Reshaping a minibinder against a bacterial transposase domain

The starting design was a 64-residue minibinder with two helices and two strands, set against a bacterial transposase IS116/IS110/IS902 C-terminal domain-containing protein.

Target: MPNQMLVEVLITQFKVLLKGIEKLDKAIKSAYKAQQDKKIFDSLPGAGPQLAPRLLVAFGSNRARYNDAAELQKYAGIAPVIERSGQKMWTHWRYSCPTFLRQTFVEWAGFSIRYSFWAKAYYEQQKAKGKPHSSIIRSLAFKWIRIVFRCWKTNTPYDESTYLAALKRRGSPLLKFAINS

Starting binder: DKDKVIEYFEEAAEATRNSDISPDEQVRIMARLALLAAILFRDDDDIQVYIYRDDDKPNLRITR

A model of the two together, with the target as the first chain:
């Protein structure tokens, strides 16, 4: 009897929490669908409904914000201090700050391995060289920044097949890691 | 109106902080509120959205 009542209270609390999160996720999806450049971020392999809105916000709408991809790569590589544990500290989490950018690109790079042939090929090639996972993901993230920056600057979706065609023309070593995927 | 939308987010943040859910679960809600606000105000260079820790709970601030 008392345990059943406690379980019922806990289930009710989880249902309210899950309902609120579900409503917010629907609202985020709806607000993202209204954005003029969402096509770019929908095209990114492995971004999905969780990361595509974060990537959209990370770049903003002002195409003059960064002169080239190297500026964005450098900016994202410099992370401010983030509060860890027991420390009361104001963390500026503006959607243009380096910590947000770095976290977003690193998370996406990790997921992209499952959904992009060249990202998987790059990861396997670097792993074969003995590079640690986190080092490969950081390198992949910086490569993705260059690619997405071009898509964002030119207002064009990412096209994986164009990259495959370029690899075939060059006879790139990445082809042997990508062909079986 | 921007002021009304900001007020809505501030009310949602206050309700979240006053709830009896754990601070970790409050972070999940605050992160979503912050992202939604950032999307909605994406074209407003003057508006910044912050998440910060206050009394071991997350809080949201939107400045104009």
């Amino acid at each position: 009897m008392p345990n059943q009542m406690l379980v019922e209270v806990l289930i009710t609390q989880f249902k309210v929490l899950l309902k609120g999160i579900e409503k917010l996720d629907k609202a985020i999806k709806s607000a993202y669908k209204a954005q003029q450049d969402k096509k770019i971020f929908d095209s990114l392999p492995g971004a999905g409904p969780q990361l595509a809105p974060r990537l959209l916000v990370a770049f903003g709408s002002n195409r003059a914000r960064y002169n080239d991809a190297a500026e964005l790569q450098k900016y994202a590589g410099i992370a401010p201090v983030i509060e860890r544990s027991g420390q009361k500290m104001w963390t500026h989490w503006r959607y243009s700050c380096p910590t947000f950018l770095r976290q977003t690109f690193v998370e996406w790079a990790g997921f992209s391995i499952r959904y992009s042939f060249w990202a998987k090929a790059y990861y396997e090639q670097q792993k074969a060289k003995g590079k640690p996972h986190s080092s490969i993901i950081r390198s992949l993230a910086f490569k993705w920044i260059r690619i997405v920056f071009r898509c964002w600057k030119t207002n064009t979706p990412y096209d994986e097949s164009t990259y495959l065609a370029a690899l075939k023309r060059r006879g790139s070593p990445l082809l042997k890691f990508a062909i079986n995927s | 109106d921007k002021d009304k939308v900001i007020e809505y987010f501030e009310e949602a943040a206050e309700a979240t902080r006053n709830s009896d859910i754990s601070p970790d679960e409050q972070v999940r809600i605050m992160a979503r509120l912050a992202l939604l606000a950032a999307i909605l105000f994406r074209d407003d260079d003057d508006i910044q959205v912050y998440i910060y820790r206050d009394d071991d709970k997350p809080n949201l601030r939107i400045t104009r």

Every structure and binding outcome described here was computed rather than measured.

The binder's second helix lay along a largely hydrophobic target surface that included L17, I21, L24, I28 and V57. Midway along that helix, binder R32 formed a salt bridge with target D25. The following loop reached target S61, and the first strand ran beside target H92 through Y95. Each candidate was made from the working design, the best so far, and compared with it. Substitutions always refer to the binder.

The first candidate carried R28L and R61Y, and predicted binding was essentially unchanged. On the second helix, leucine met target I21 just as arginine had, suggesting that this contact needed only a stretch of hydrocarbon. Position 61, on the second strand, had no lasting target contact either way. The starting design stayed in place.

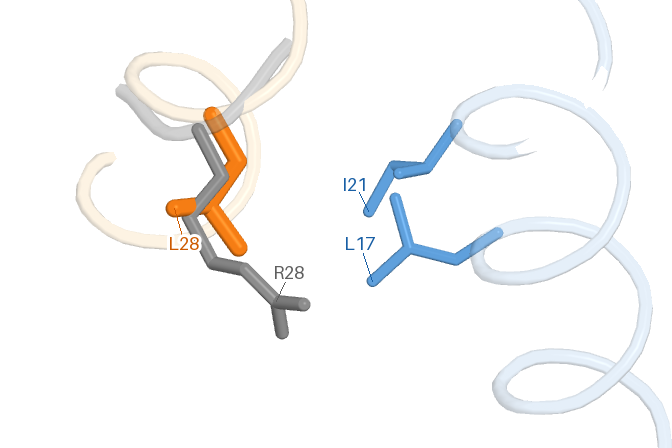
R28L near target L17 and I21, with the old side chain gray, the new one orange and target residues blue, as in all the close-ups. Dashes in these pictures mark polar contacts in a single prediction; only those that persist from model to model count as bonds in the text.

E11D with R42I gave a better predicted binder. In the loop, R42 had made a salt bridge with target D37 and hydrogen bonds to the backbone of target L56 and G60. Isoleucine gave these up but still rested against L56 and G60, and its backbone hydrogen-bonded to target S61. The binder shifted, bringing its L35 against target V57 and its I39 against target Y32. Position 11 lay away from the interface, so a compact hydrophobic residue at 42 is the likelier explanation, though it was not tested alone. This became the working design.

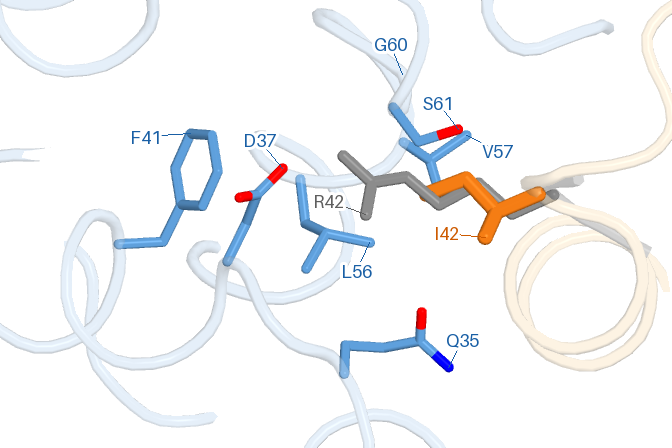
R42I beside target D37, L56, V57, G60 and S61.

Next came E25Y, R32Y, I42T and Q48D, and predicted binding was much weaker. Tyrosine at 32 kept arginine's contacts with target I21, L24, D25 and I28 but could not form the salt bridge. Threonine at 42 held on to target S61 while losing L56 and G60. Tyrosine at 25 added target F14, and position 48 stayed clear of the target. The lost charge pair and loop packing could both have contributed.

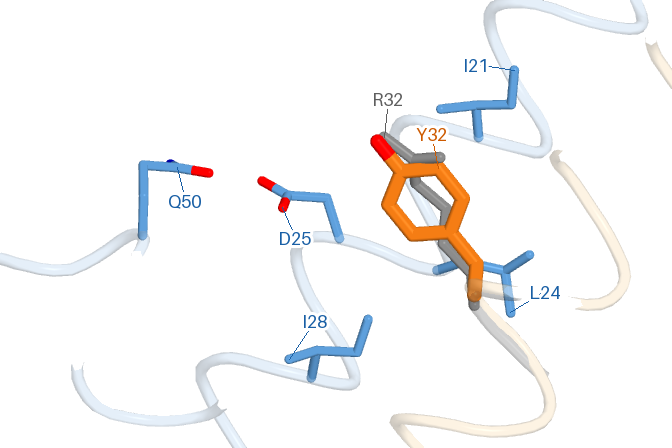
R32Y among target I21, L24, D25 and I28.

A candidate combining E25S, R32Y, Y52F and R53Y was a poorer predicted binder. The bridge to target D25 disappeared again, and the short serine only grazed target L17. On the first strand, the new Y53 met target Y95 and F52 brushed it. With I42 intact the decline was smaller than before, although the other differences prevent a clean comparison.

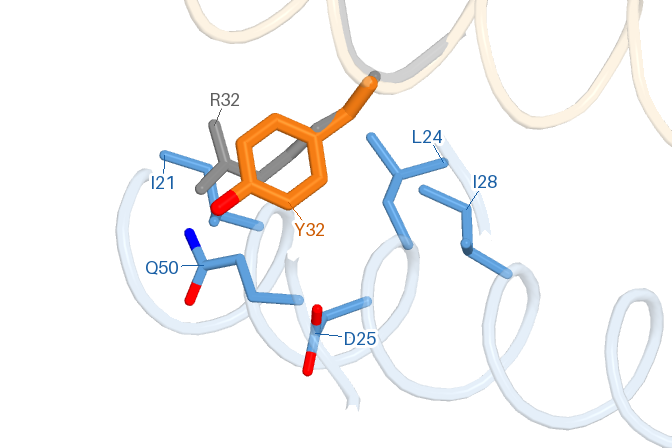
R32Y with target D25 and nearby I21, L24 and I28.

With A38V and K57H, predicted binding weakened. Valine on the second helix touched target V57, as alanine had, while neighboring binder I39 lost target Y32. Position 57 made no lasting contact. A branched side chain may have crowded a spot suited to alanine, but the contacts give only thin evidence for that.

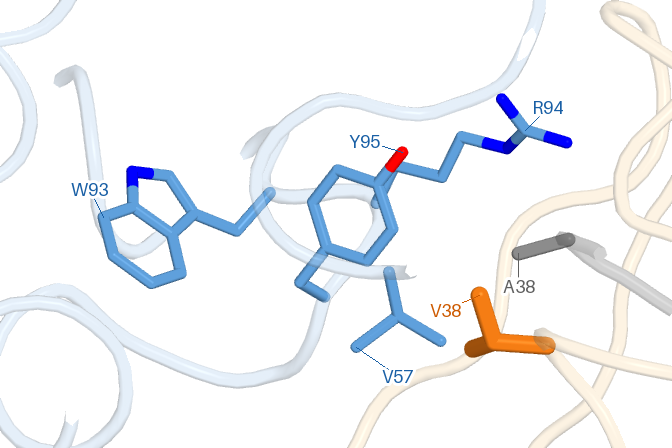
A38V near target V57, W93, R94 and Y95.

E25M, R32E, I42A and R53H together made a far poorer predicted binder. Glutamate at 32 put a negative charge close to target D25, probably turning attraction into repulsion, and lost target I21. Alanine at 42 kept the backbone hydrogen bond to target S61 but no longer reached L56 or G60. Methionine at 25 traded target L17 for I21 as the binder shifted, and H53 skimmed target H92. The working design was kept.

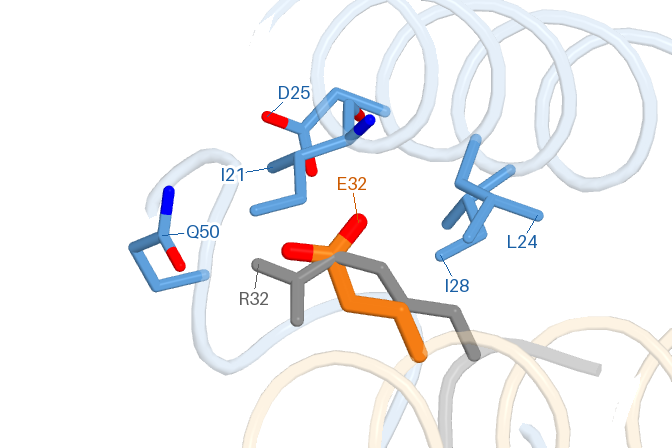
R32E facing target D25, with I21, L24 and I28 around it.

The next candidate introduced I21F, D24E, E25Q and I39L, and predicted binding was stronger. In the loop before the second helix, isoleucine had only brushed target L17, whereas phenylalanine lay against both V16 and L17. Leucine at 39 kept target A31, Y32 and Q35, added I28 and V57, and made a backbone hydrogen bond to Q35. The binder moved, and its I42 also reached target V57. Binder Q25 retained target L17, while position 24 had no lasting contact. Fuller hydrophobic coverage at 21 and 39 plausibly explains the gain, and all four substitutions entered the working design.

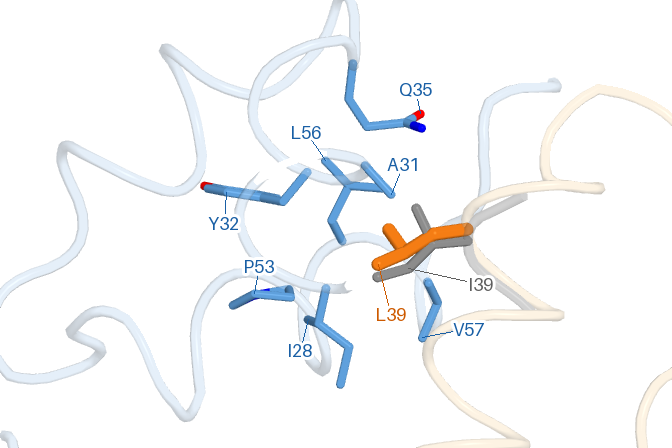
I39L among target I28, A31, Y32, Q35 and V57.

Pairing D45I with I51V produced a poorer predicted binder. The loop's D45 had hydrogen-bonded to target N62, which an isoleucine side chain cannot do, and only a faint contact remained. On the first strand, the smaller valine lost I51's light touch on target W93 and R94. The lost hydrogen bond seems the more likely cause.

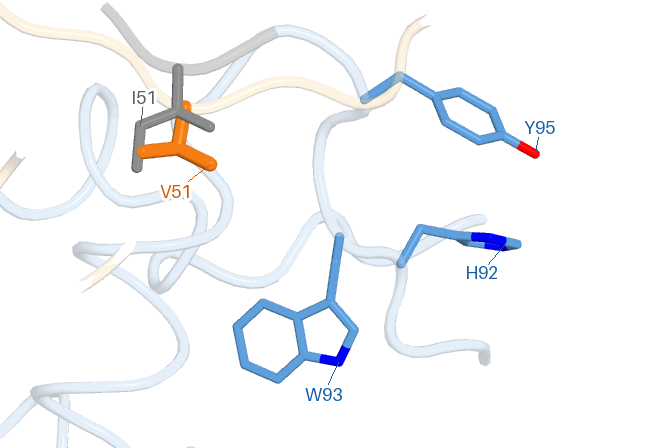
I51V near target H92, W93 and Y95.

Predicted binding after F21L, I42A, V49P and R53M was far weaker. Leucine at 21 kept target L17 but lost V16, and alanine at 42 gave up target L56, V57 and G60. Methionine at 53 lost arginine's contact with target W93. Position 49 stayed off the target, though proline might have disturbed the strand. A few contacts appeared elsewhere, but the binder had lost packing at both ends of its second helix.

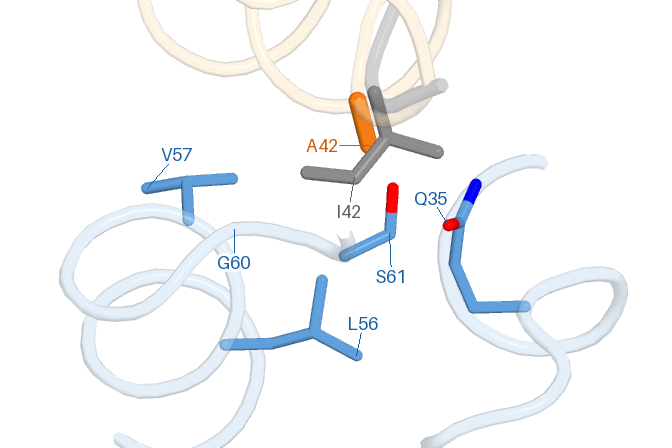
I42A beside target L56, V57, G60 and S61.

D43E and Y50E left predicted binding about the same. The longer glutamate at 43 lost aspartate's hydrogen bond to target S61, and glutamate at 50 only skimmed target S96, where tyrosine had rested. Neither original contact appeared essential, and the working design stood.

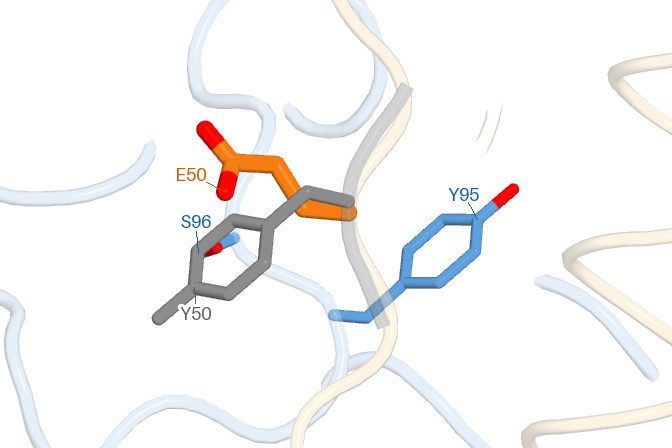
Y50E near target Y95 and S96.

The combination of Q25E, L39I, V49I and R53Y was a poorer predicted binder. The first two substitutions restored starting residues. Glutamate at 25 now lost target L17, while isoleucine at 39 lost target I28 and the backbone hydrogen bond to Q35. Tyrosine at 53 did not keep target W93, and position 49 remained out of contact. This fits a preference for leucine at 39, whose branch lies farther from the backbone, without isolating it.

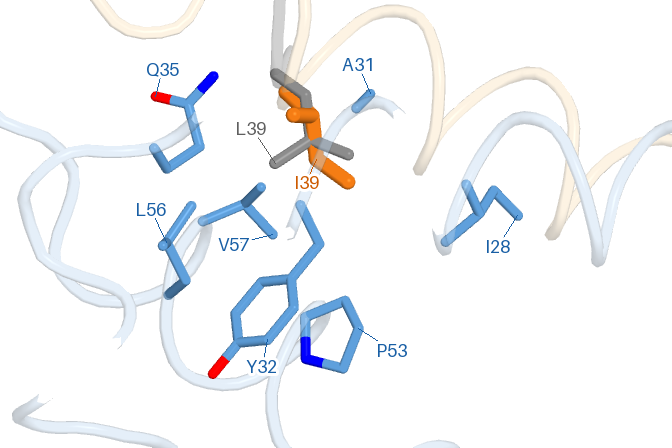
L39I among target I28, A31, Y32, Q35 and V57.

R32E, L33K, L36F and D43L came next, and predicted binding was much weaker. The model could not place this binder reliably, so its new contacts are unknown. The substitutions reversed the charge facing target D25, put a charge where leucine had met target L24, enlarged the side chain against target A27 and I28, and removed the group that hydrogen-bonded to target S61. The three helix changes were plausibly the most disruptive.

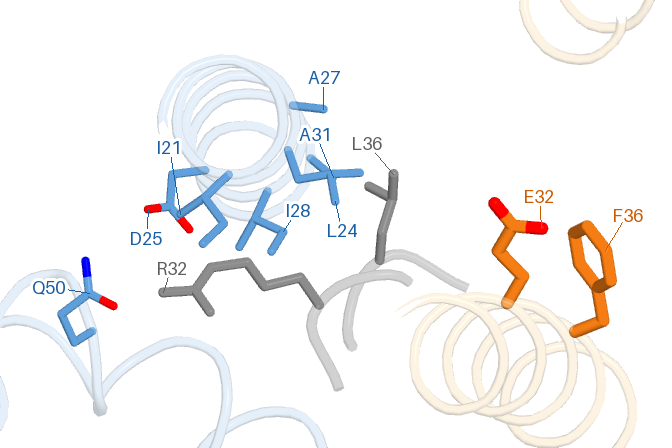
R32E and L36F, laid onto the working design's pose, near target L24, D25, A27 and I28.

A candidate with L39F, L40I, R53Q and P58V was a far poorer predicted binder. Phenylalanine touched everything leucine had, plus target P53, but the backbone hydrogen bond to target Q35 vanished and binder I42 lost target L56 and V57. The ring may have wedged the neighboring loop away. Position 40 also lost a light contact with target A31, and position 53 exchanged target W93 for a glancing touch on R94. Position 58 stayed off the interface.

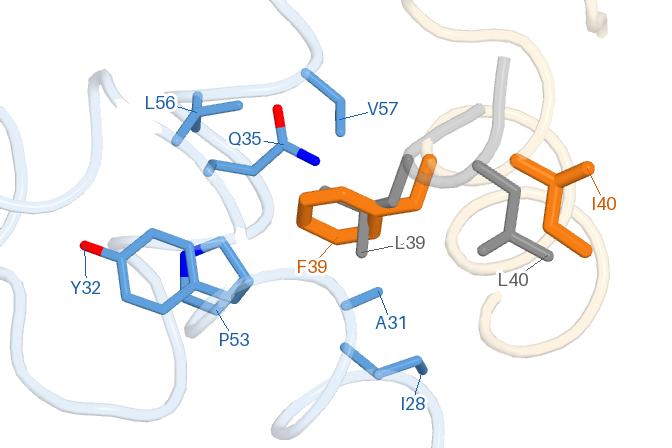
L39F and L40I near target I28, A31, Y32, Q35, P53 and V57.

When L36Y accompanied L39F, predicted binding was far weaker. Tyrosine met the same target A27 and I28 as leucine. Phenylalanine again reached target P53 at the cost of the hydrogen bond to Q35, and binder I42 again lost target L56. The repeated pattern suggests that 39 had little room for a ring, although crowding at 36 could share the blame.

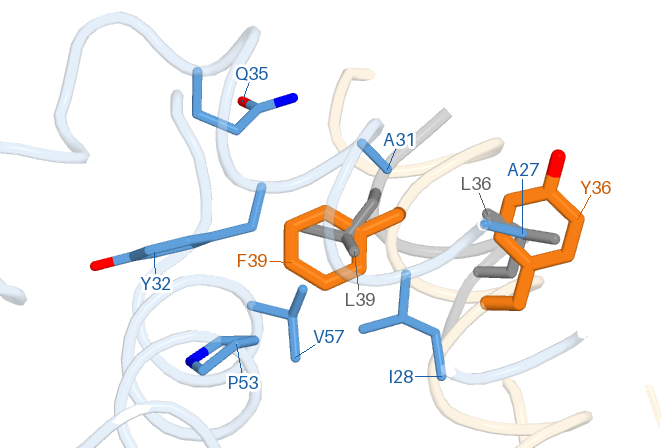
L39F and L36Y near target A27, I28, A31, Y32 and V57.

R28F, L35S, V49K and Y50H yielded a much poorer predicted binder. L35, in the middle of the second helix, had nestled among target I28, P53, R54 and V57. Serine lost P53 and only grazed the others and target F100, and the binder shifted. Phenylalanine at 28 kept target I21, histidine at 50 lost target S96, and position 49 remained out of contact. Since position 50 had tolerated change before, the small polar residue at 35 is the leading suspect.

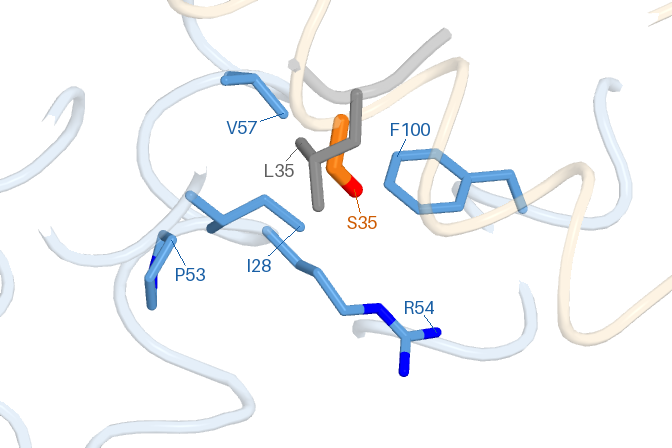
L35S among target I28, P53, R54, V57 and F100.

The best design overall therefore carried E11D, I21F, D24E, E25Q, I39L and R42I. It was a far better predicted binder than the start, with a confidently modelled interface.

Final binder: DKDKVIEYFEDAAEATRNSDFSPEQQVRIMARLALLAALLFIDDDDIQVYIYRDDDKPNLRITR

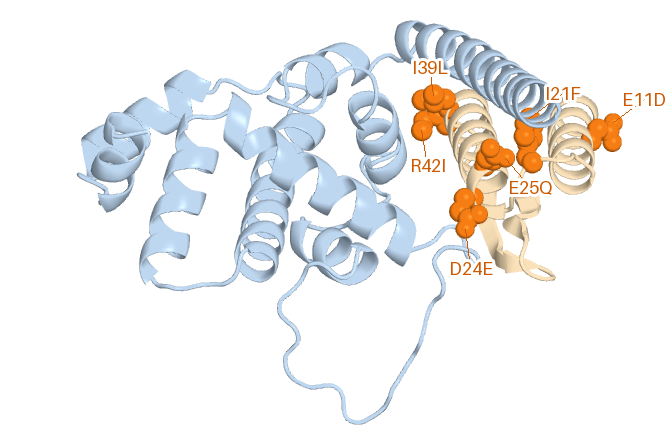
The final complex, with the target pale blue, the binder pale orange and side chains that differ from the start as orange spheres.

For this target, the predictions favor a helix with a closely fitted hydrophobic face, though the substitutions came in groups and each preference is an inference. That face has leucines at binder positions 33, 35, 36 and 39, covering target L24, A27, I28, A31 and V57, and a small alanine at 38. At its ends, the predictions favor phenylalanine at 21 against target V16 and L17, and isoleucine at 42 against target L56, V57 and G60. The favored polar partners are arginine at 32 for target D25 and aspartate at 45 for target N62, while 28, 43 and 50 appear more tolerant. The predictions argue against losing the positive charge at 32, shrinking 35 or 42, adding bulk at 38, or placing aromatic rings at 36 and 39.